# Nanobody changes against an anti-sigma F factor antagonist

The target is the anti-sigma F factor antagonist from Natranaerobiales.

Target sequence: MDINVQKKGENLIVHLSGELDHHTSNLFREKIDRELKKGIYDNLVLDLSNLSFMDSSGIGAVLGRYKKIKSQNGQVFACGMNEQVKKLAEMSGLTKVINYYQNLSELERKL

Starting nanobody, numbered sequentially along the chain: QVQLQESGGGLVQAGGSLRLSCAASGNISSDSWMGWYRQAPGKEREFVAAIIGGDVTFYADSVKGRFTISRDNAKNTVYLQMNSLKPEDTAVYYCASNVFEYWGQGTQVTVSS

Modelled complex:
Amino acid sequence: MDINVQKKGENLIVHLSGELDHHTSNLFREKIDRELKKGIYDNLVLDLSNLSFMDSSGIGAVLGRYKKIKSQNGQVFACGMNEQVKKLAEMSGLTKVINYYQNLSELERKL
Amino acid sequence: QVQLQESGGGLVQAGGSLRLSCAASGNISSDSWMGWYRQAPGKEREFVAAIIGGDVTFYADSVKGRFTISRDNAKNTVYLQMNSLKPEDTAVYYCASNVFEYWGQGTQVTVSS
């Protein structure tokens, strides 16, 4: 699991590659939570275009960050879900609370 | 290890109300995801509602405004208040924890016209 974090104005952009699962979810939680402590962000942007797999632990980690961002009146955006990740996000209800787009270029036009 | 036990299902007339309960045993964090799913005969299991911690809730469009999910962390119990019930709400209702990692056995809800 590789996590690349980029601050762009009031947006925290997170590029994920590899798998977000029970082995890697704590690394994701710790990295994002550390960045959120550094400032207030309007938007958390998850670029999942290089994420090959997600499981229930991964969904839980994302939902936890959603709760944090929502408590600050922020929003969560995501892009680039493959079919496995998209199916899981739909079944879990994650897609009911995030703003989803096909790719980062499309997502950034909505910010 | 987590065990989930649903209760509160039954037969109710359309327009009526039911309150489902899901008691959890084992080590469940108060900030964890818990949710309700349902499965009607011949259909796939579908999302109904979920709660994270005690306050972040979300619902399927078909139940928004009629169903309310809530959680009592002291009792490790999640509730689904179902109001204005319709025949299409007839299903087996399942409680889930950790986003499908653990499931209950289900409780039948039947809504008659």

Every structure and outcome here comes from computer prediction, and none from an experiment.

## Contacts from the three CDR loops

The binder's Phe58, in CDR2, rests against the target's Leu63 and Val97, so what does Phe58Met do? The variant is expected to be a stronger binder and becomes the parent sequence. Methionine keeps the target's Val97 and trades Leu63 for Gly93. A flexible hydrophobic chain may fit this patch more easily than a rigid ring.

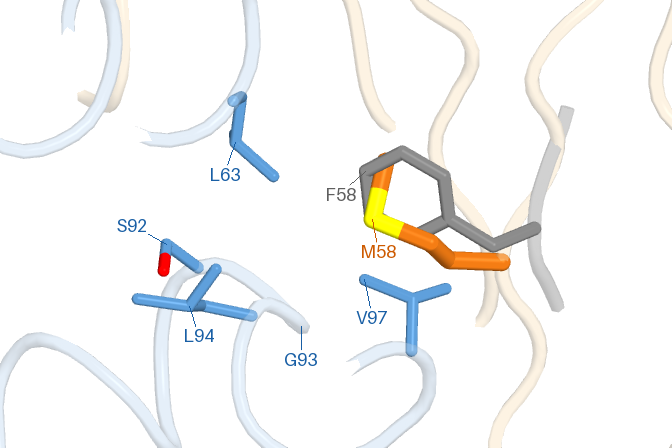
Phe58Met (old side chain gray, new orange) near the target's Leu63, Gly93 and Val97 (blue). In every panel, a dashed line is a polar contact in that particular model; a bond that most other predictions lack is treated as absent in the text.

In CDR3, the binder's Val99 nestles against the target's Ser56, Ile59 and Ser92. How does Val99Ala fare? It is predicted to be harmful, and no reliable bound arrangement emerges. Alanine probably leaves empty the space that valine's two methyl groups fill.

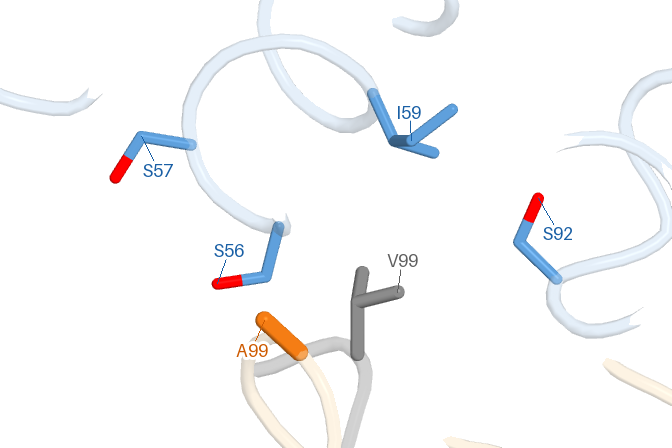
Val99Ala, overlaid on the parent's pose, near the target's Ser56, Ile59 and Ser92.

What about Asn98Ser, at a CDR3 residue that only grazes the target's Ser56? This change is predicted to be harmless, with no gain, so the parent sequence stays. Serine makes the same faint contact, suggesting that neither side chain contributes much.

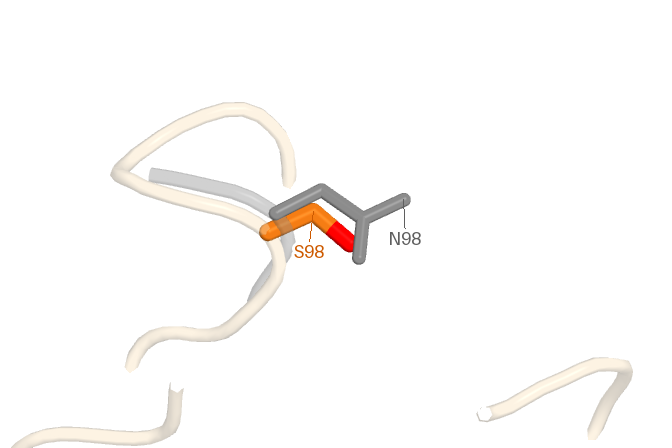
Asn98Ser, with no target residue near enough to draw.

The binder's Asp31, in CDR1, forms a salt bridge with the target's Lys67. What follows from Asp31Arg? The variant is far less likely to bind, by the model, and has no dependable pose. Arginine brings a bulky positive group toward a positive lysine, so repulsion is a plausible cause.

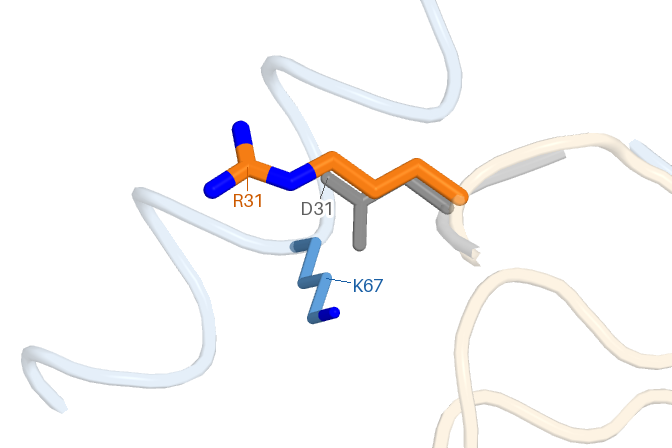
Asp31Arg, overlaid on the parent's pose, near the target's Lys67.

The binder's Met58 lies against the target's Gly93 and Val97. What is the effect of Met58Ala? It is predicted to be tolerated, though it is not adopted. Alanine only brushes the target's Gly93, Lys96 and Val97, and the binder's Asp55 loses its salt bridge to the target's Lys67. The contacts do not explain why these losses cost so little.

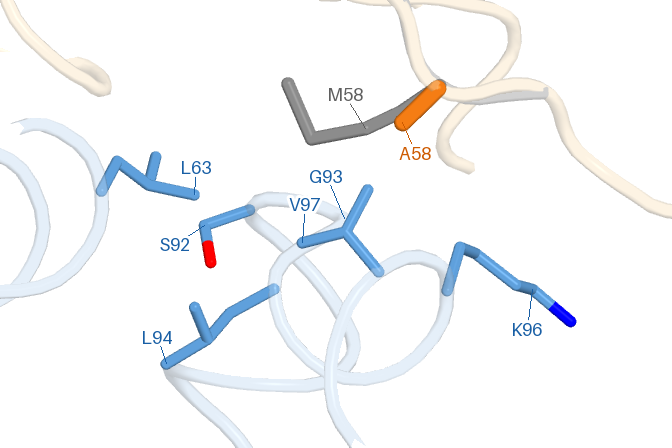
Met58Ala near the target's Gly93, Lys96 and Val97.

The binder's Val56, in CDR2, touches the target's Tyr66 and Lys67, while its Val99 meets the target's Ser56, Ile59 and Ser92. How do Val56Thr and Val99Ser do together? The pair is predicted to be very damaging, leaving no trustworthy pose. Both changes put hydroxyl groups where hydrocarbon packs, which may be costly, but their shares cannot be separated.

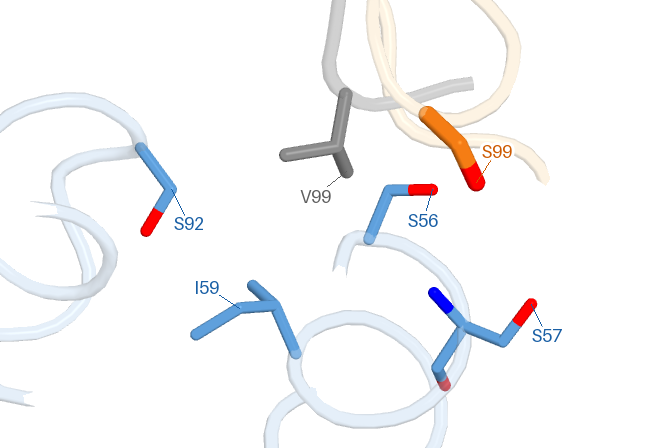
Val99Ser, overlaid on the parent's pose, near the target's Ser56, Ile59 and Ser92.

What comes of Tyr59Trp, at a CDR2 residue that skims the target's Lys96? The variant is about as likely to bind as the parent sequence, by the model, and does not replace it. Tryptophan also only skims that lysine, so its larger ring seems to find nothing more to cover.

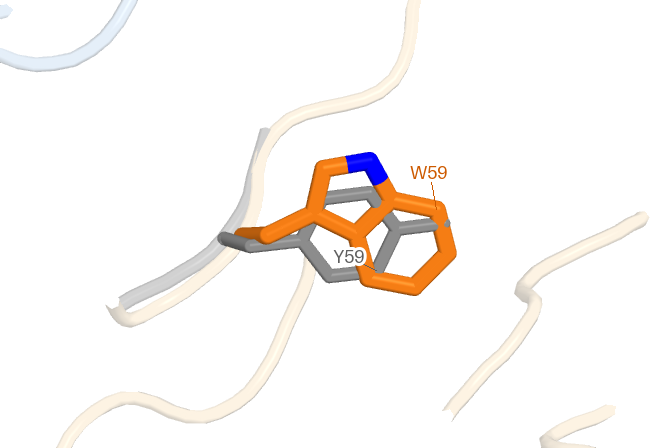
Tyr59Trp, with no target residue within drawing range.

The binder's Asp31 pairs with the target's Lys67, and its Ala50, in CDR2, lightly touches the target's Ser92. What happens with Asp31Asn plus Ala50Phe? This is expected to be a much weaker binder, with no convincing pose. Asparagine removes a charge, and phenylalanine may crowd a tight space. Either or both could be responsible.

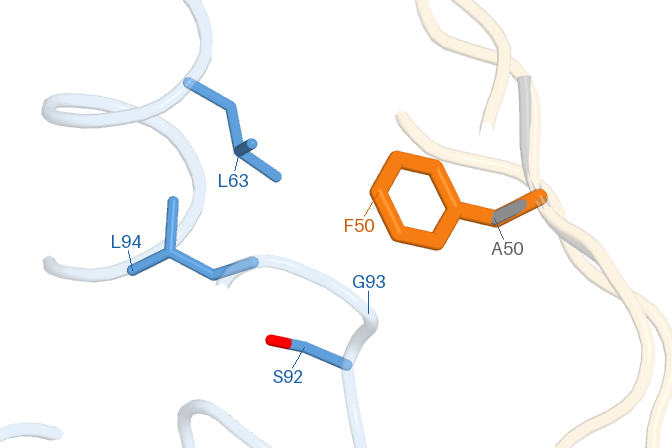
Ala50Phe, overlaid on the parent's pose, near the target's Leu63, Ser92 and Gly93.

How does Met58Ser fare, where the binder's methionine covers the target's Gly93 and Val97? It is predicted to be harmful, and the pose becomes uncertain. Since alanine is tolerated, small size alone is an unlikely cause. A polar hydroxyl probably suits this hydrophobic patch poorly.

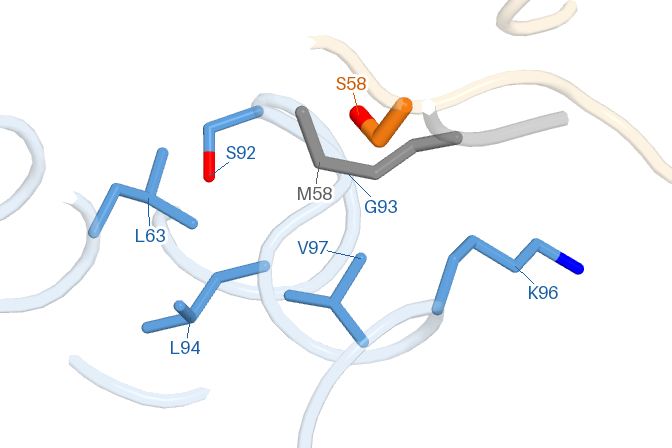
Met58Ser near the target's Leu63, Gly93 and Val97.

The binder's Asp55, in CDR2, makes a salt bridge to the target's Lys67, and its Val99 sits against the target's Ser56, Ile59 and Ser92. What do Asp55Ser and Val99Asn do together? The variant is much less likely to bind, by the model, and no pose can be trusted. Neither change is tested alone, but every trial replacing Val99 fares worse, which points toward a need for hydrophobic bulk there.

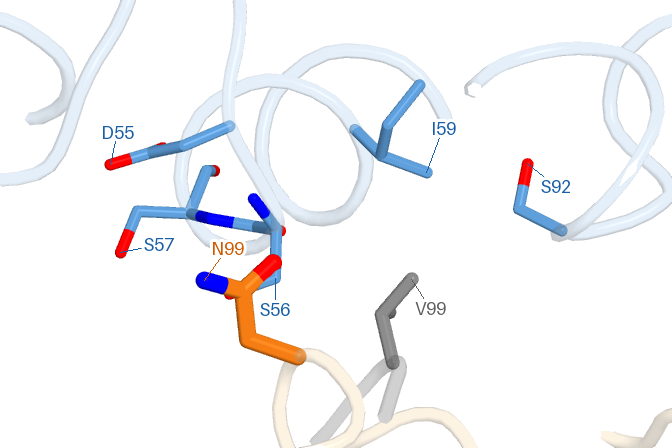
Val99Asn, overlaid on the parent's pose, near the target's Ser56, Ile59 and Ser92.

## Around the target's two lysines, Lys96 and Lys67

The binder's Tyr59 has only a glancing contact with the target's Lys96. What does Tyr59Phe do? Removing the hydroxyl is predicted to be harmless, and the parent sequence stays. The glancing contact remains. Elsewhere, the binder's Trp33 loses the target's Ser92, and its Asp55 and Val56 lose the target's Lys67. Why the outcome holds steady is unclear from these contacts.

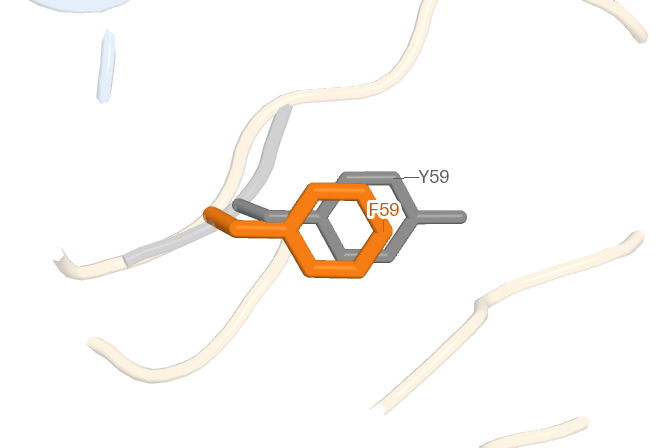
Tyr59Phe, with no target residue close enough to show.

What about Asp31Glu, which lengthens the binder's acidic partner for the target's Lys67? It is predicted to be tolerated, but is not carried forward. Glutamate makes no consistent contact with the target, so this salt bridge appears dispensable. Given the arginine result, the sign of the charge may matter more than the pairing itself.

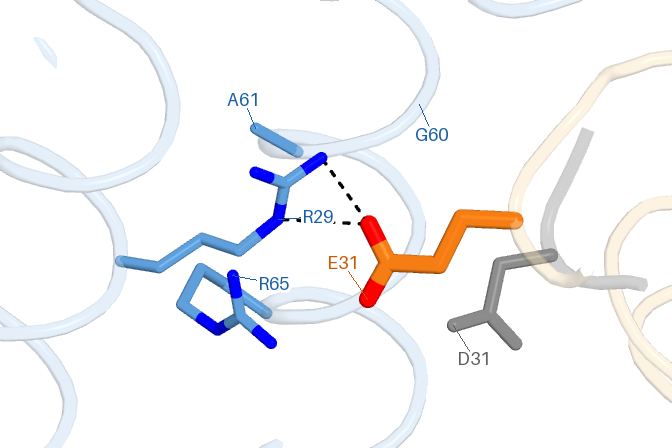
Asp31Glu, with the old binder overlaid on the new pose, near the target's Arg29, Gly60, Ala61 and Arg65.

How does Tyr59Pro fare, replacing the binder ring that skims the target's Lys96? The variant is expected to be neither a stronger nor a weaker binder, and is set aside. Proline keeps the faint contact. Even its constrained backbone is accepted, suggesting a position peripheral to the interface.

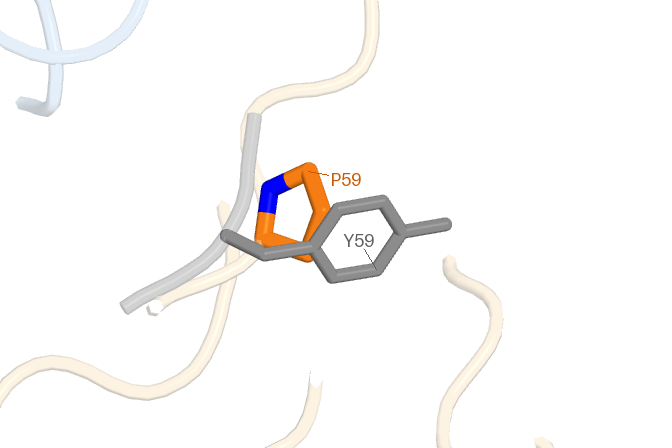
Tyr59Pro, with no target residue drawn because none is close enough.

## The hydrophobic contacts of CDR2 and CDR3

The binder's Phe100, in CDR3, presses on the target's Leu88, Met91 and Ser92, while its Tyr59 grazes the target's Lys96. What results from Tyr59Asn with Phe100Lys? The combination is predicted to be damaging and yields no reliable pose. A charged lysine against hydrophobic residues is the likelier culprit, since position 59 accepts other changes, but the trial does not isolate it.

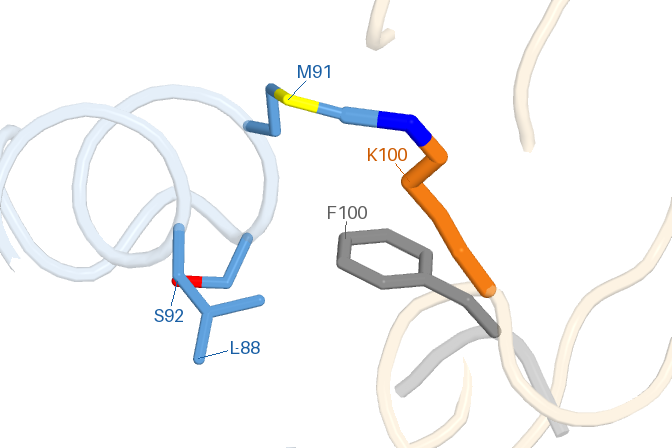
Phe100Lys near the target's Leu88, Met91 and Ser92.

The binder's Ile52, in CDR2, leans on the target's Leu63. What is the effect of Ile52Phe? The variant is expected to be a far stronger binder and becomes the parent sequence. The ring covers the target's Gly60, Leu63 and Gly64, and the binder's Met58 gains contact with the target's Lys96. Glycines have no side chain, so they probably leave a flat stretch of helix where a ring can lie close.

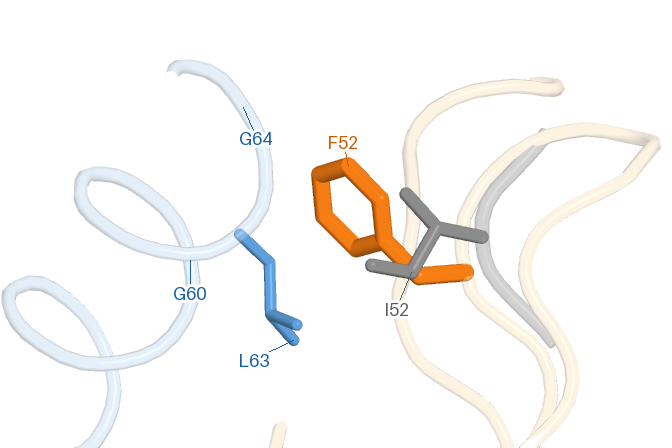
Ile52Phe near the target's Gly60, Leu63 and Gly64.

The binder's Met58 now touches the target's Leu63, Gly93, Lys96 and Val97. What does Met58Phe do in this setting? Restoring the starting residue is predicted to be very harmful, so methionine stays. Phenylalanine touches the same four residues, so the contacts alone give no explanation. Its rigid ring may fit less well, perhaps especially with the binder's Phe52 also bearing on the target's Leu63.

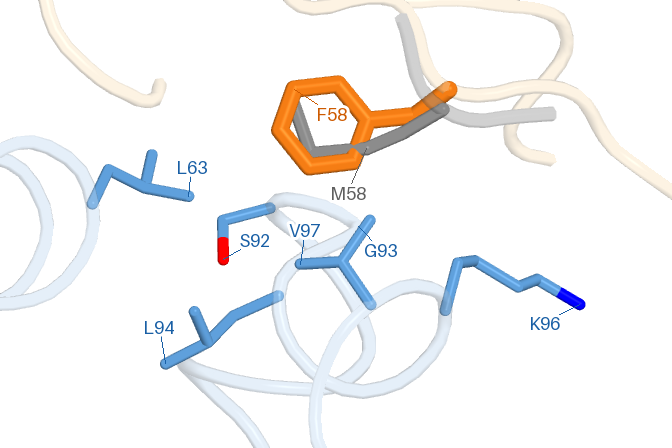
Met58Phe near the target's Leu63, Gly93, Lys96 and Val97.

The binder's Val56 rests on the target's Tyr66 and Lys67, and its Phe100 on the target's Leu88, Met91 and Ser92. How do Val56Ile and Phe100Ile fare together? The pair is predicted to be advantageous, and both changes are kept. The binder's Ile56 holds the same partners, its Ile100 only brushes the target's Met91, and its Val99 picks up packing against the target's Ser92. A larger side chain at 56 may fit more snugly, or a smaller one at 100 may let CDR3 settle, but neither change can be credited alone.

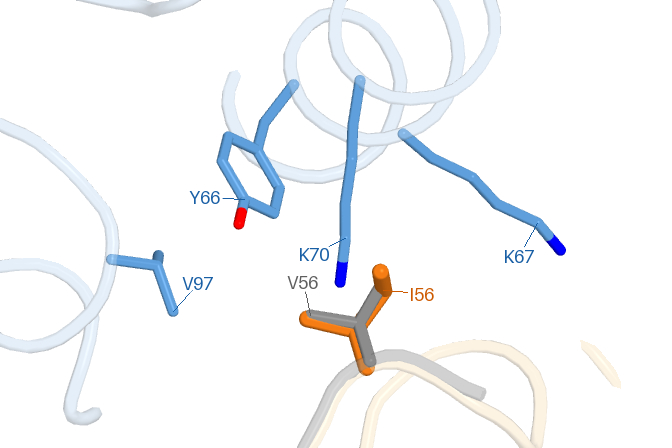
Val56Ile near the target's Tyr66, Lys67, Lys70 and Val97.

## What this target wants from a binder

The best design overall carries Ile52Phe, Val56Ile, Phe58Met and Phe100Ile. It is expected to be a much stronger binder than the starting nanobody, and its interface is predicted with confidence.

Final sequence: QVQLQESGGGLVQAGGSLRLSCAASGNISSDSWMGWYRQAPGKEREFVAAIFGGDITMYADSVKGRFTISRDNAKNTVYLQMNSLKPEDTAVYYCASNVIEYWGQGTQVTVSS

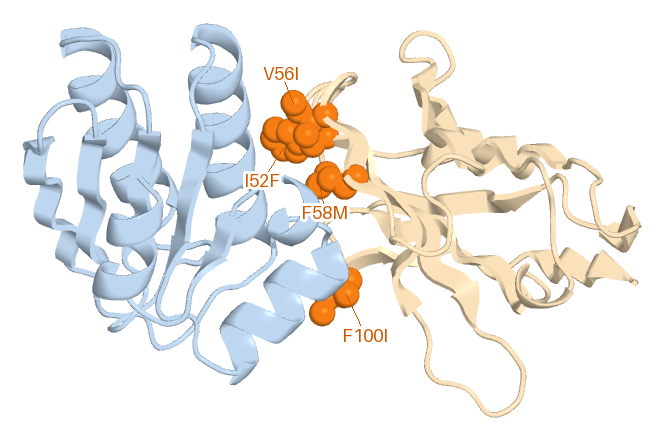
The final complex, with the target pale blue, the binder pale orange and side chains that differ from the start as orange spheres.

The predictions favor hydrophobic side chains of well-matched shape. On the binder, that means an aromatic ring at 52 over the target's Leu63 and Gly64, and flexible methionine at 58 against the target's Leu63, Gly93, Lys96 and Val97. It also means valine at 99 against the target's Ser56, Ile59 and Ser92, and a branched hydrocarbon at 56 beside the target's Tyr66 and Lys67. Position 100 accepts isoleucine, at least alongside the binder's Ile56.

Polar contacts complete the modelled interface. The binder's Asp31 and Asp55 pair with the target's Lys67, and its Asp61 with Lys96, although the first two bridges can each lapse with little predicted cost. The binder's Trp33 and Tyr37, never changed in these trials, hydrogen-bond to the target's backbone at Ser92 and Met91, respectively. Binder positions 59 and 98 appear permissive but offer no gain.

In the binder, the predictions argue against arginine at 31, phenylalanine or serine at 58, and alanine at 99. With less certainty, because they appear only in paired changes, they also discourage polar residues at 56 and 99, lysine at 100 and a bulky ring at 50.